The target is a DUF2087 domain-containing protein from Lactobacillus.

Target sequence: MGNQMMENKEIIARYLDNNGVVKTWPAKAKKRLLILQYLATKFEPTKKYSEQEVNLILMKYISDYVTRRRDLVENHLLSRTDDGRTYWLNTDASSSKN

Starting binder sequence: QSPQEIQAELKRLEKLIEAIIQKIKQVLRENPGISEQLRQMFTRLREAFKMNLDDLEAMKTIFRDAKLLLQMVKEAAAQQ

This is the structural model for those sequences.
């Protein structure tokens, strides 16, 4: 977790409530990516997750969690097996900054 | 899979998910001590359901998630 992750959380703070729940899905792609990076911080780097486990984590923080899970995979923040049964945090992509 | 078959499956899933949602509502109403986290997860399940009514793969996953959430709230209720 680098200094950039701290700055990103400050930038997206207006999109979160007091409990860290995402209240607003912004219009700009750069802001959306920052929110996805925030969501990725909720996953442990060494753990493998089922799809339902990913869904349950995302349910704590954002509505439309099905779409956000797909966004996380498409933006290379989560990786998954071809059959979609196993997910894990993509540590190469998680170090990707603007 | 034809558009008619997809629409029929979506309608079937919608009815199944709505039934589970009503069961979760009943358990939560009967058990005021169940955690705020489970209540918020239920809120987000309902929001995702409304947003994805035309997406077959999303509706399938929401159905599975709804069943799991019902199990979780029933287990929490048993601990009350």
């Amino acid at each position: 977790m680098g200094n950039q992750m701290m700055e990103n959380k400050e930038i997206i703070a207006r999109y979160l409530d007091n409990n860290g729940v995402v209240k607003t899905w912004p219009a700009k792609a750069k802001k959306r990516l920052l929110i996805l990076q925030y969501l990725a911080t909720k996953f442990e780097p060494t753990k493998k997750y089922s799809e339902q486990e990913v869904n349950l984590i995302l349910m704590k923080y954002i509505s439309d969690y099905v779409t956000r899970r797909r966004d996380l995979v498409e933006n290379h923040l989560l990786s998954r097996t071809d059959d979609g049964r196993t997910y894990w945090l993509n540590t190469d992509a998680s170090s990707s900054k603007n | 899979q034809s558009p008619q078959e997809i629409q029929a499956e979506l309608k079937r899933l919608e009815k199944l998910i709505e039934a589970i949602i009503q069961k979760i509502k009943q358990v939560l109403r009967e058990n005021p001590g169940i955690s705020e986290q489970l209540r918020q997860m239920f809120t987000r399940l309902r929001e995702a359901f409304k947003m994805n009514l035309d997406d077959l793969e999303a509706m399938k996953t929401i159905f599975r998630d709804a069943k799991l959430l019902l199990q979780m709230v029933k287990e929490a209720a048993a601990q009350q």

All structures and effects on binding described here come from computation, not experiment.

What happens when the starting binder takes Ala48Gln, Glu57Lys and Arg64Phe together? Ala48, in helix 2, rests against the target's Tyr65. In helix 3, Glu57 grazes target Arg70, while Arg64 forms a salt bridge with target Glu51 and a backbone hydrogen bond to target Gln52.

The variant is predicted to bind far worse, and no reliable pose emerges. Losing the salt bridge and placing a positive charge near Arg70 are plausible causes, though this step cannot separate them.

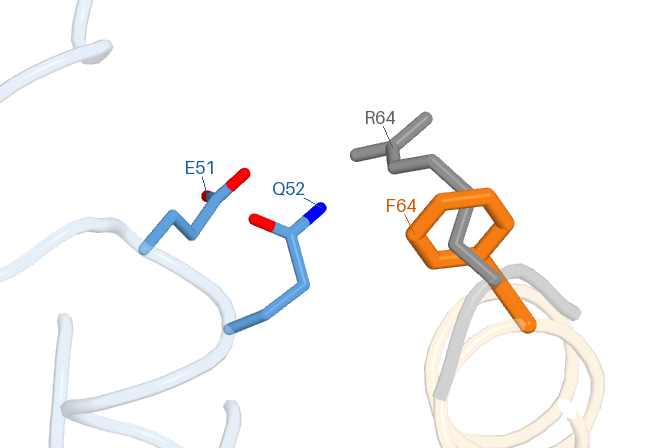
Arg64Phe is shown beside target Glu51 and Gln52, with the old side chain gray, the new one orange and target residues blue. Here and below, any dashes link polar atoms that lie close in one sampled model; some don't hold up in repeat predictions, and the text doesn't count them.

What does Leu68Ala do, given that this helix 3 leucine lies against the target's Gln52 and Leu56?

Predicted binding is essentially unchanged, and the starting binder remains the parent sequence. Alanine still reaches Gln52 but loses Leu56, which suggests that this hydrophobic contact is dispensable.

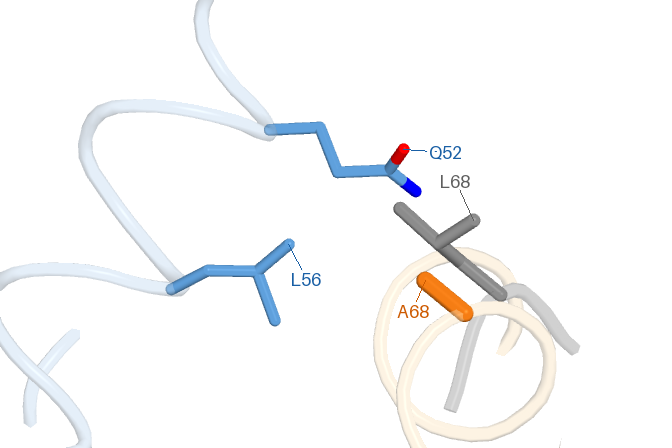
Leu68Ala is shown with target Gln52 and Leu56.

How do Gln37Tyr, Ala48Thr and Ala58Met fare together? In helix 2, Gln37 touches target Lys60 and Ala48 touches target Tyr65; in helix 3, Ala58 meets target Val66.

The combination is predicted to impair binding greatly. Tyr37 makes no lasting contact, Thr48 keeps Tyr65 and adds a hydrogen bond to the backbone of target Asp64, and Met58 stays on Val66. Binder Thr61 loses its hydrogen bonds to target Glu51 and Asn55, so the added bulk may be displacing helix 3.

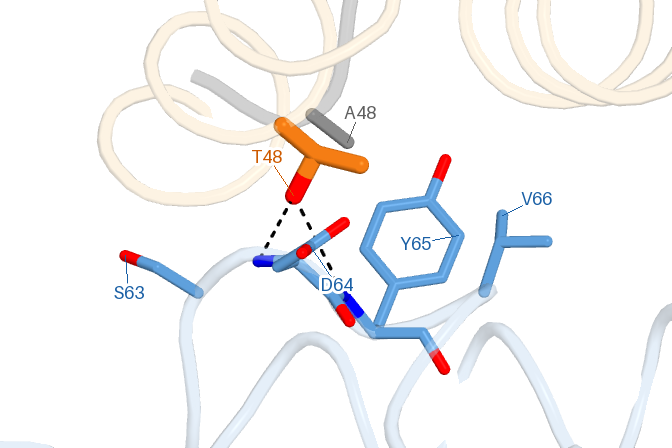
Ala48Thr is shown with target Ser63, Asp64, Tyr65 and Val66.

What follows from Ile6Lys, Ala48Asn and Asp65Met? Ile6, in helix 1, has no persistent target contact, and Ala48 touches target Tyr65. Asp65, in helix 3, hydrogen-bonds to the target's Asn55 and Tyr65 and lies against its Met59.

This design is predicted to bind much worse. Lys6 stays off the interface, and Asn48 gains hydrogen bonds to target Asp64 and the Ser63 backbone. Met65 touches target Gln52, Asn55, Leu56 and Met59 but cannot reproduce the aspartate's hydrogen bonds, a likely cost that this step does not isolate.

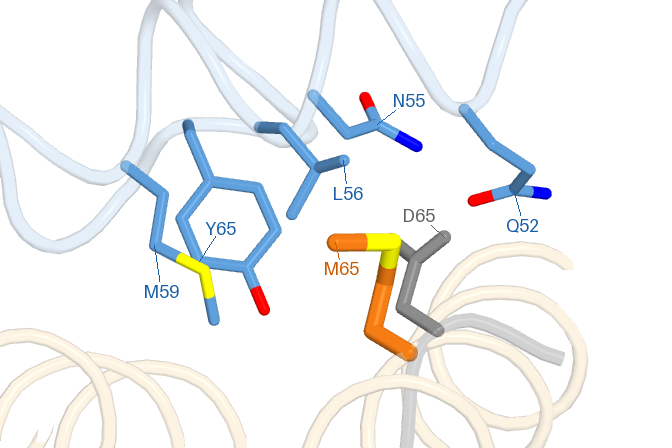
Asp65Met is shown with target Gln52, Asn55, Leu56, Met59 and Tyr65.

How does the binder respond to Ile62Lys, at a helix 3 position that leans on target Val66?

The change is predicted to be roughly neutral and is not kept. Lys62 only brushes target Tyr65 and Val66. Elsewhere, binder Asn52 gains a hydrogen bond to target Thr67, while binder Thr61 loses its bond to target Glu51. The gains and losses may balance.

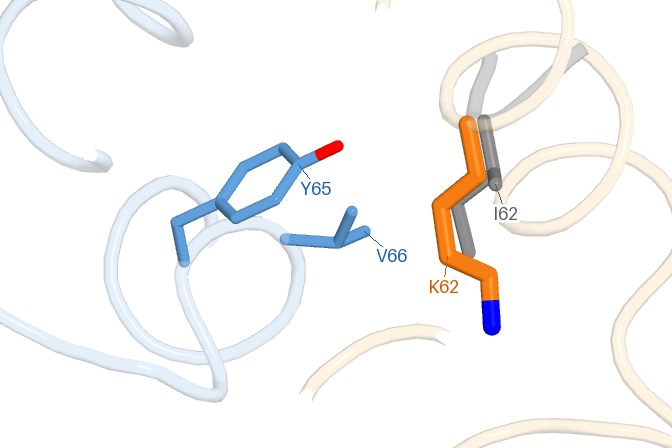
Ile62Lys is shown with target Tyr65 and Val66.

What is the effect of Ala48Ile, Ile62Gly and Asp65Ala? Ala48 touches target Tyr65, Ile62 touches target Val66, and Asp65 hydrogen-bonds to target Asn55 and Tyr65.

These changes are predicted to impair binding severely, leaving no trustworthy pose. Alanine cannot make the aspartate's hydrogen bonds, glycine tends to destabilize a helix, and isoleucine may crowd the target's Tyr65. Any of these could contribute.

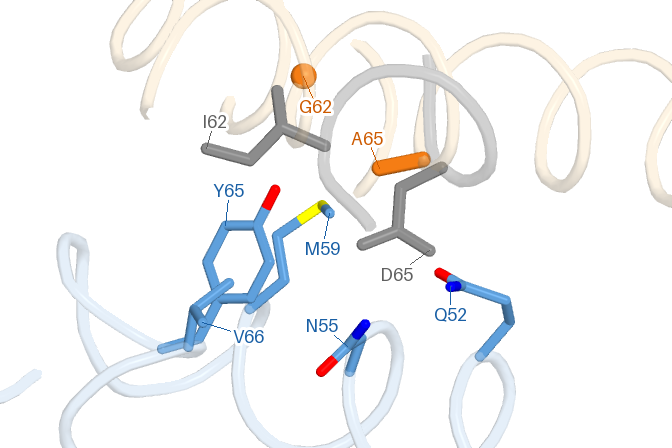
Asp65Ala and Ile62Gly are shown with target Asn55, Met59, Tyr65 and Val66.

What does Glu57Arg do alone, where the glutamate only skims target Arg70?

The variant is predicted to bind worse. Arg57 makes the same glancing contact, so the contacts alone do not explain the result. Charge may, since an attraction to Arg70 becomes a repulsion.

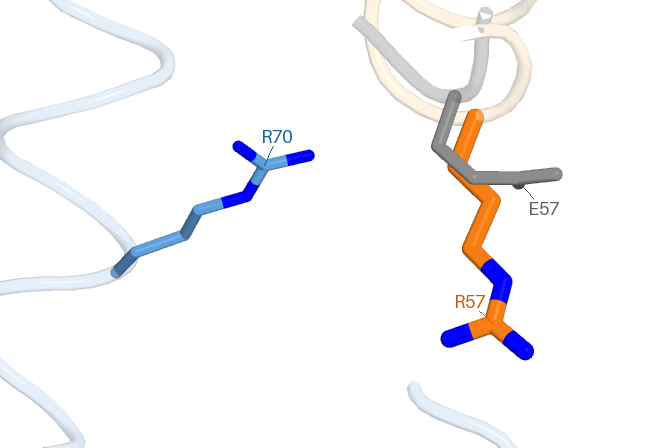
Glu57Arg is shown with target Arg70.

What comes of Glu47Ala, Ala58Glu and Arg64Phe? Glu47, in helix 2, lies against target Ser63, Ala58 meets target Val66, and Arg64 pairs with target Glu51.

The step is predicted to impair binding. Glu58 gains salt bridges to target Arg69 and Arg70, but Ala47 loses Ser63, and Phe64 rests on target Gln52 without the Glu51 salt bridge. Binder Asn52 also loses its hydrogen bond to target Asp64. The new charge pairs apparently do not repay these losses.

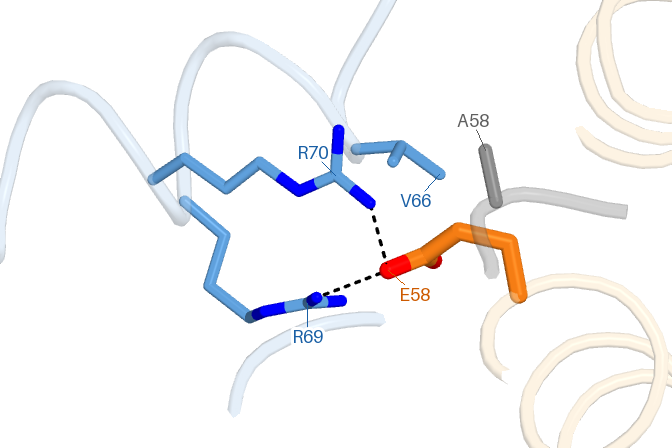
Ala58Glu is shown with target Val66, Arg69 and Arg70.

How does Leu45Tyr fare, replacing a helix 2 leucine that touches target Tyr65?

It is predicted to improve binding, and this variant becomes the parent sequence. Tyr45 lies against both Met59 and Tyr65 of the target, although binder Ala58 slips off target Val66. The broader ring probably covers this hydrophobic patch more fully, and methionine and tyrosine are both good partners for an aromatic side chain.

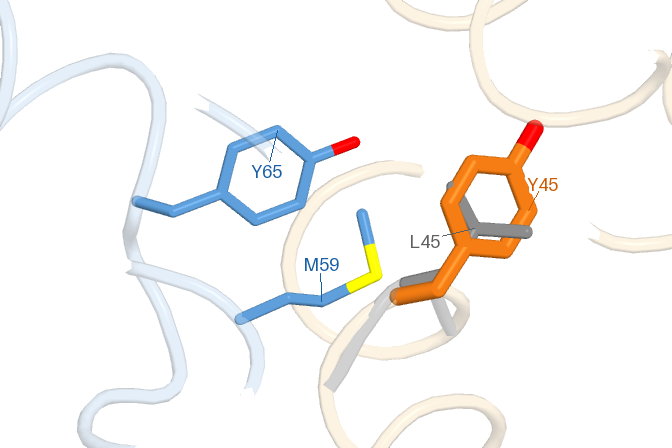
Leu45Tyr is shown with target Met59 and Tyr65.

What happens with Asn52His, in the loop between helices 2 and 3? In the parent sequence, Asn52 now only brushes target Val66.

The variant is predicted to bind far worse and cannot be placed on the target with confidence. The larger ring may fit poorly in this setting, but there are no contacts to confirm that.

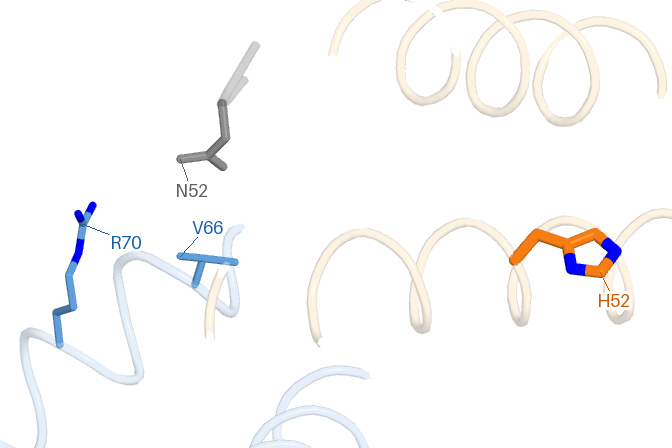
Asn52His is overlaid on the parent's pose, with target Val66 and Arg70.

What does Thr61Ser do at a helix 3 position that hydrogen-bonds to target Glu51 and Asn55?

Predicted binding stays about level, and the parent sequence keeps threonine. Ser61 preserves those bonds and adds another to target Arg69. The shared hydroxyl seems to matter more than threonine's methyl group.

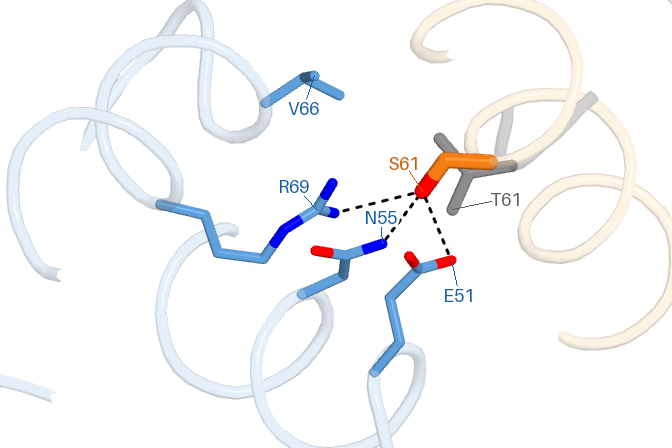
Thr61Ser is shown with target Glu51, Asn55, Val66 and Arg69.

What is the effect of Tyr45Phe, Ala48Asn and Asn52His? Tyr45 covers target Met59 and Tyr65, Ala48 touches that same Tyr65, and Asn52 grazes target Val66.

The design is predicted to bind better, and all three changes enter the parent sequence. Phe45 keeps Met59. Asn48 nestles against target Asp64, Tyr65 and Val66, hydrogen-bonding to the backbone of Tyr65 and Val66. His52 rests on Val66 and hydrogen-bonds to target Asp64 and Thr67.

These polar groups appear well matched to the spot where a target loop enters a helix and leaves backbone groups available. Yet Asn48 and His52 have each appeared in a much poorer design, so the benefit probably depends on the combination.

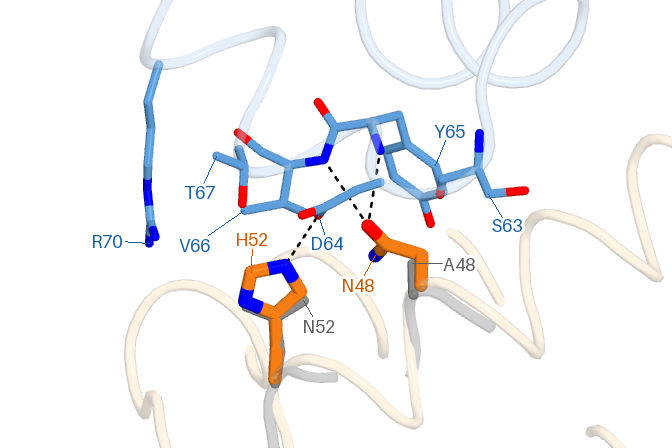
Ala48Asn and Asn52His are shown with target Asp64, Tyr65, Val66 and Thr67.

How do Glu47Asp, Asn48Phe and Asp65Glu fare? Glu47 now hydrogen-bonds to target Ser63, Asn48 to the backbone of target Tyr65 and Val66, and Asp65 to target Gln52, Asn55 and Tyr65.

Together they are predicted to impair binding sharply, with no dependable pose. Phenylalanine cannot replace the amide's hydrogen bonds, and both acidic side chains change length, which could put their partners out of register.

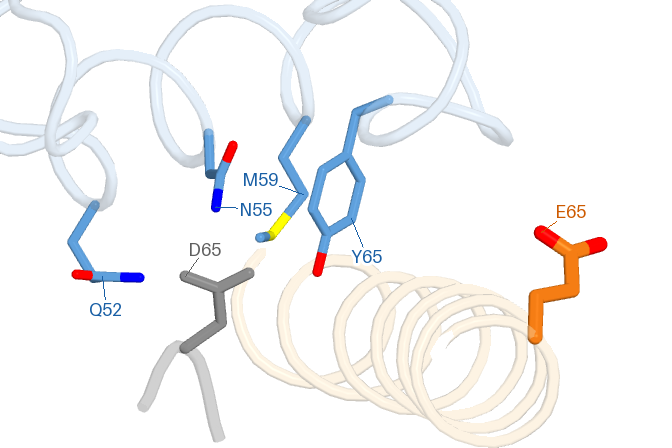
Asp65Glu is overlaid on the parent's pose, with target Gln52, Asn55, Met59 and Tyr65.

What does Glu47Asp do by itself, where the glutamate touches and hydrogen-bonds to target Ser63?

This variant is also predicted to bind far worse, and its pose is uncertain. The charge is conserved, so reach or aspartate's weaker preference for helices is the likelier cause. This change could account for the previous result, leaving the effects of Asn48Phe and Asp65Glu unresolved.

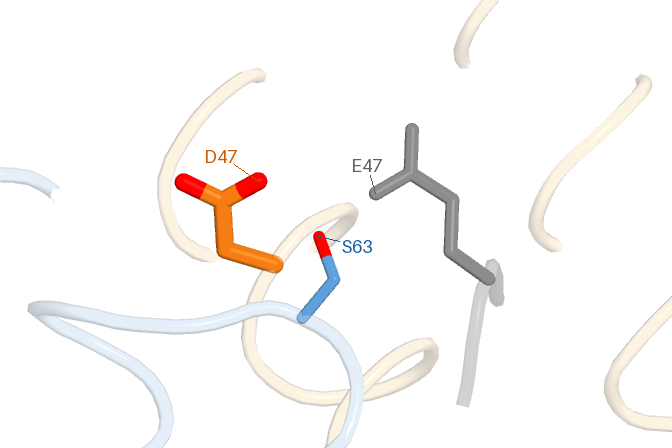
Glu47Asp is overlaid on the parent's pose, with target Ser63.

What follows from Gln37Ala, Asn48Ser and His52Val? Gln37 lightly touches target Lys60, Asn48 bonds to the backbone of target Tyr65 and Val66, and His52 bonds to target Asp64 and Thr67.

The design is predicted to bind much worse and has no convincing pose. Serine may be too short to stand in for asparagine, and valine's side chain cannot hydrogen-bond. These seem likelier causes than losing the faint Lys60 contact, though none is isolated.

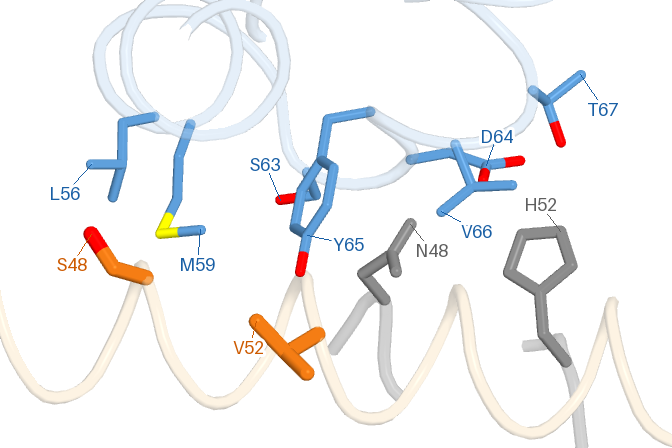
Asn48Ser and His52Val are overlaid on the parent's pose, with target Asp64, Tyr65, Val66 and Thr67.

What comes of Glu47His, His52Lys and Asp55Glu? Glu47 bonds to target Ser63, His52 bonds to target Asp64 and Thr67, and Asp55, also in the binder's loop, forms a salt bridge with target Arg70.

The step is predicted to impair binding. His47 touches Ser63 without a hydrogen bond, Lys52 keeps Thr67 but loses Asp64, and Glu55 retains the salt bridge. Binder Glu57 escapes the like charge of target Glu51 but gives up salt bridges to target Arg69 and Arg70. A thinner polar network probably explains the decline.

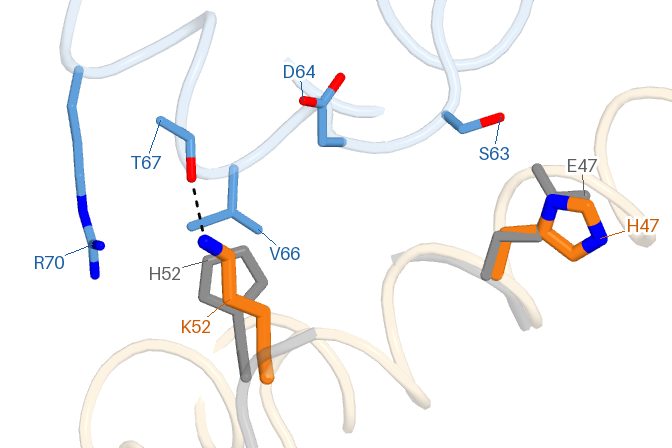
His52Lys and Glu47His are shown with target Ser63, Asp64, Val66, Thr67 and Arg70.

How does the binder respond to Phe45Tyr, where the phenylalanine sits against target Met59?

It is predicted to bind far worse, with no reliable pose to show why. Tyrosine is favored over leucine alongside Ala48 and Asn52, but both variants pairing Tyr45 with His52 fare very poorly. The added hydroxyl may be incompatible with the arrangement that His52 requires.

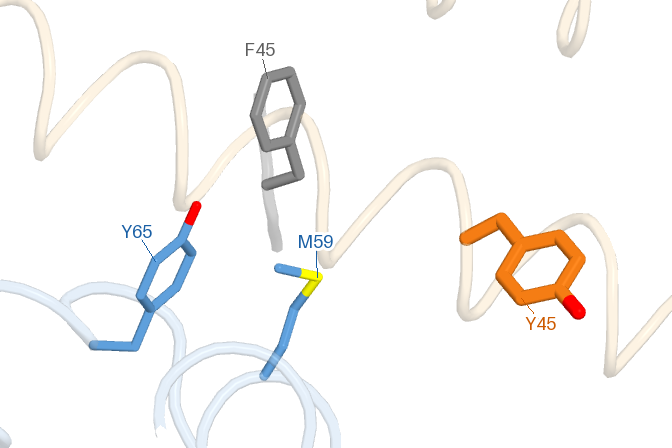
Phe45Tyr is overlaid on the parent's pose, with target Met59 and Tyr65.

The best design overall carries Leu45Phe, Ala48Asn and Asn52His, and it is predicted to bind far better than the starting binder.

Final binder sequence: QSPQEIQAELKRLEKLIEAIIQKIKQVLRENPGISEQLRQMFTRFRENFKMHLDDLEAMKTIFRDAKLLLQMVKEAAAQQ

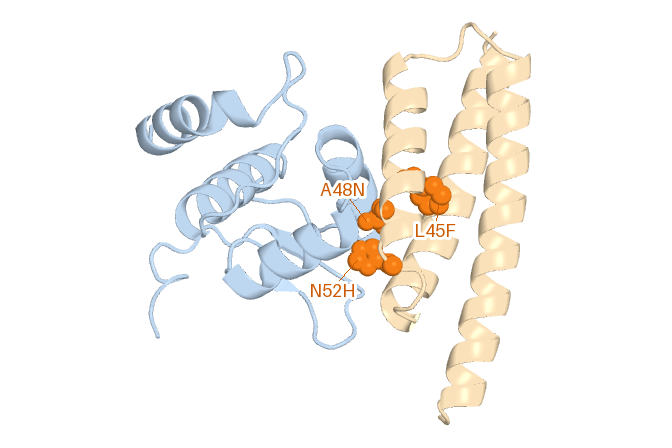
The final complex is shown with the target pale blue, the binder pale orange and the side chains changed by Leu45Phe, Ala48Asn and Asn52His as orange spheres.

The predictions favor a binder whose helix 2 and following loop engage the target from Met59 to Thr67. The preferred set is a phenylalanine ring at binder position 45 against target Met59, an asparagine amide at 48 for the backbone of target Tyr65 and Val66, and a histidine at 52 for target Asp64 and Thr67. Nearby, binder Glu47 has the length to reach target Ser63, and binder Arg44, never varied, bonds to the backbone of target Met59 and Lys60.

Along helix 3, the favored contacts are largely polar: a hydroxyl at binder position 61 for target Glu51 and Asn55, Arg64 for target Glu51, and Asp65 for target Asn55 and Tyr65, although the evidence for Arg64 and Asp65 comes only from combined changes. Acidic residues at binder positions 55 and 57 complement the target's Arg69 and Arg70. Binder positions 62 and 68 appear more forgiving, accepting lysine and alanine respectively in the starting sequence.

The predictions argue against a positive charge at binder position 57, shortening Glu47 to aspartate, trading the hydrogen-bonding side chains for hydrophobic ones, and pairing Tyr45 with His52. They favor choosing positions 45, 48 and 52 together, since a residue that suits one combination can be costly in another.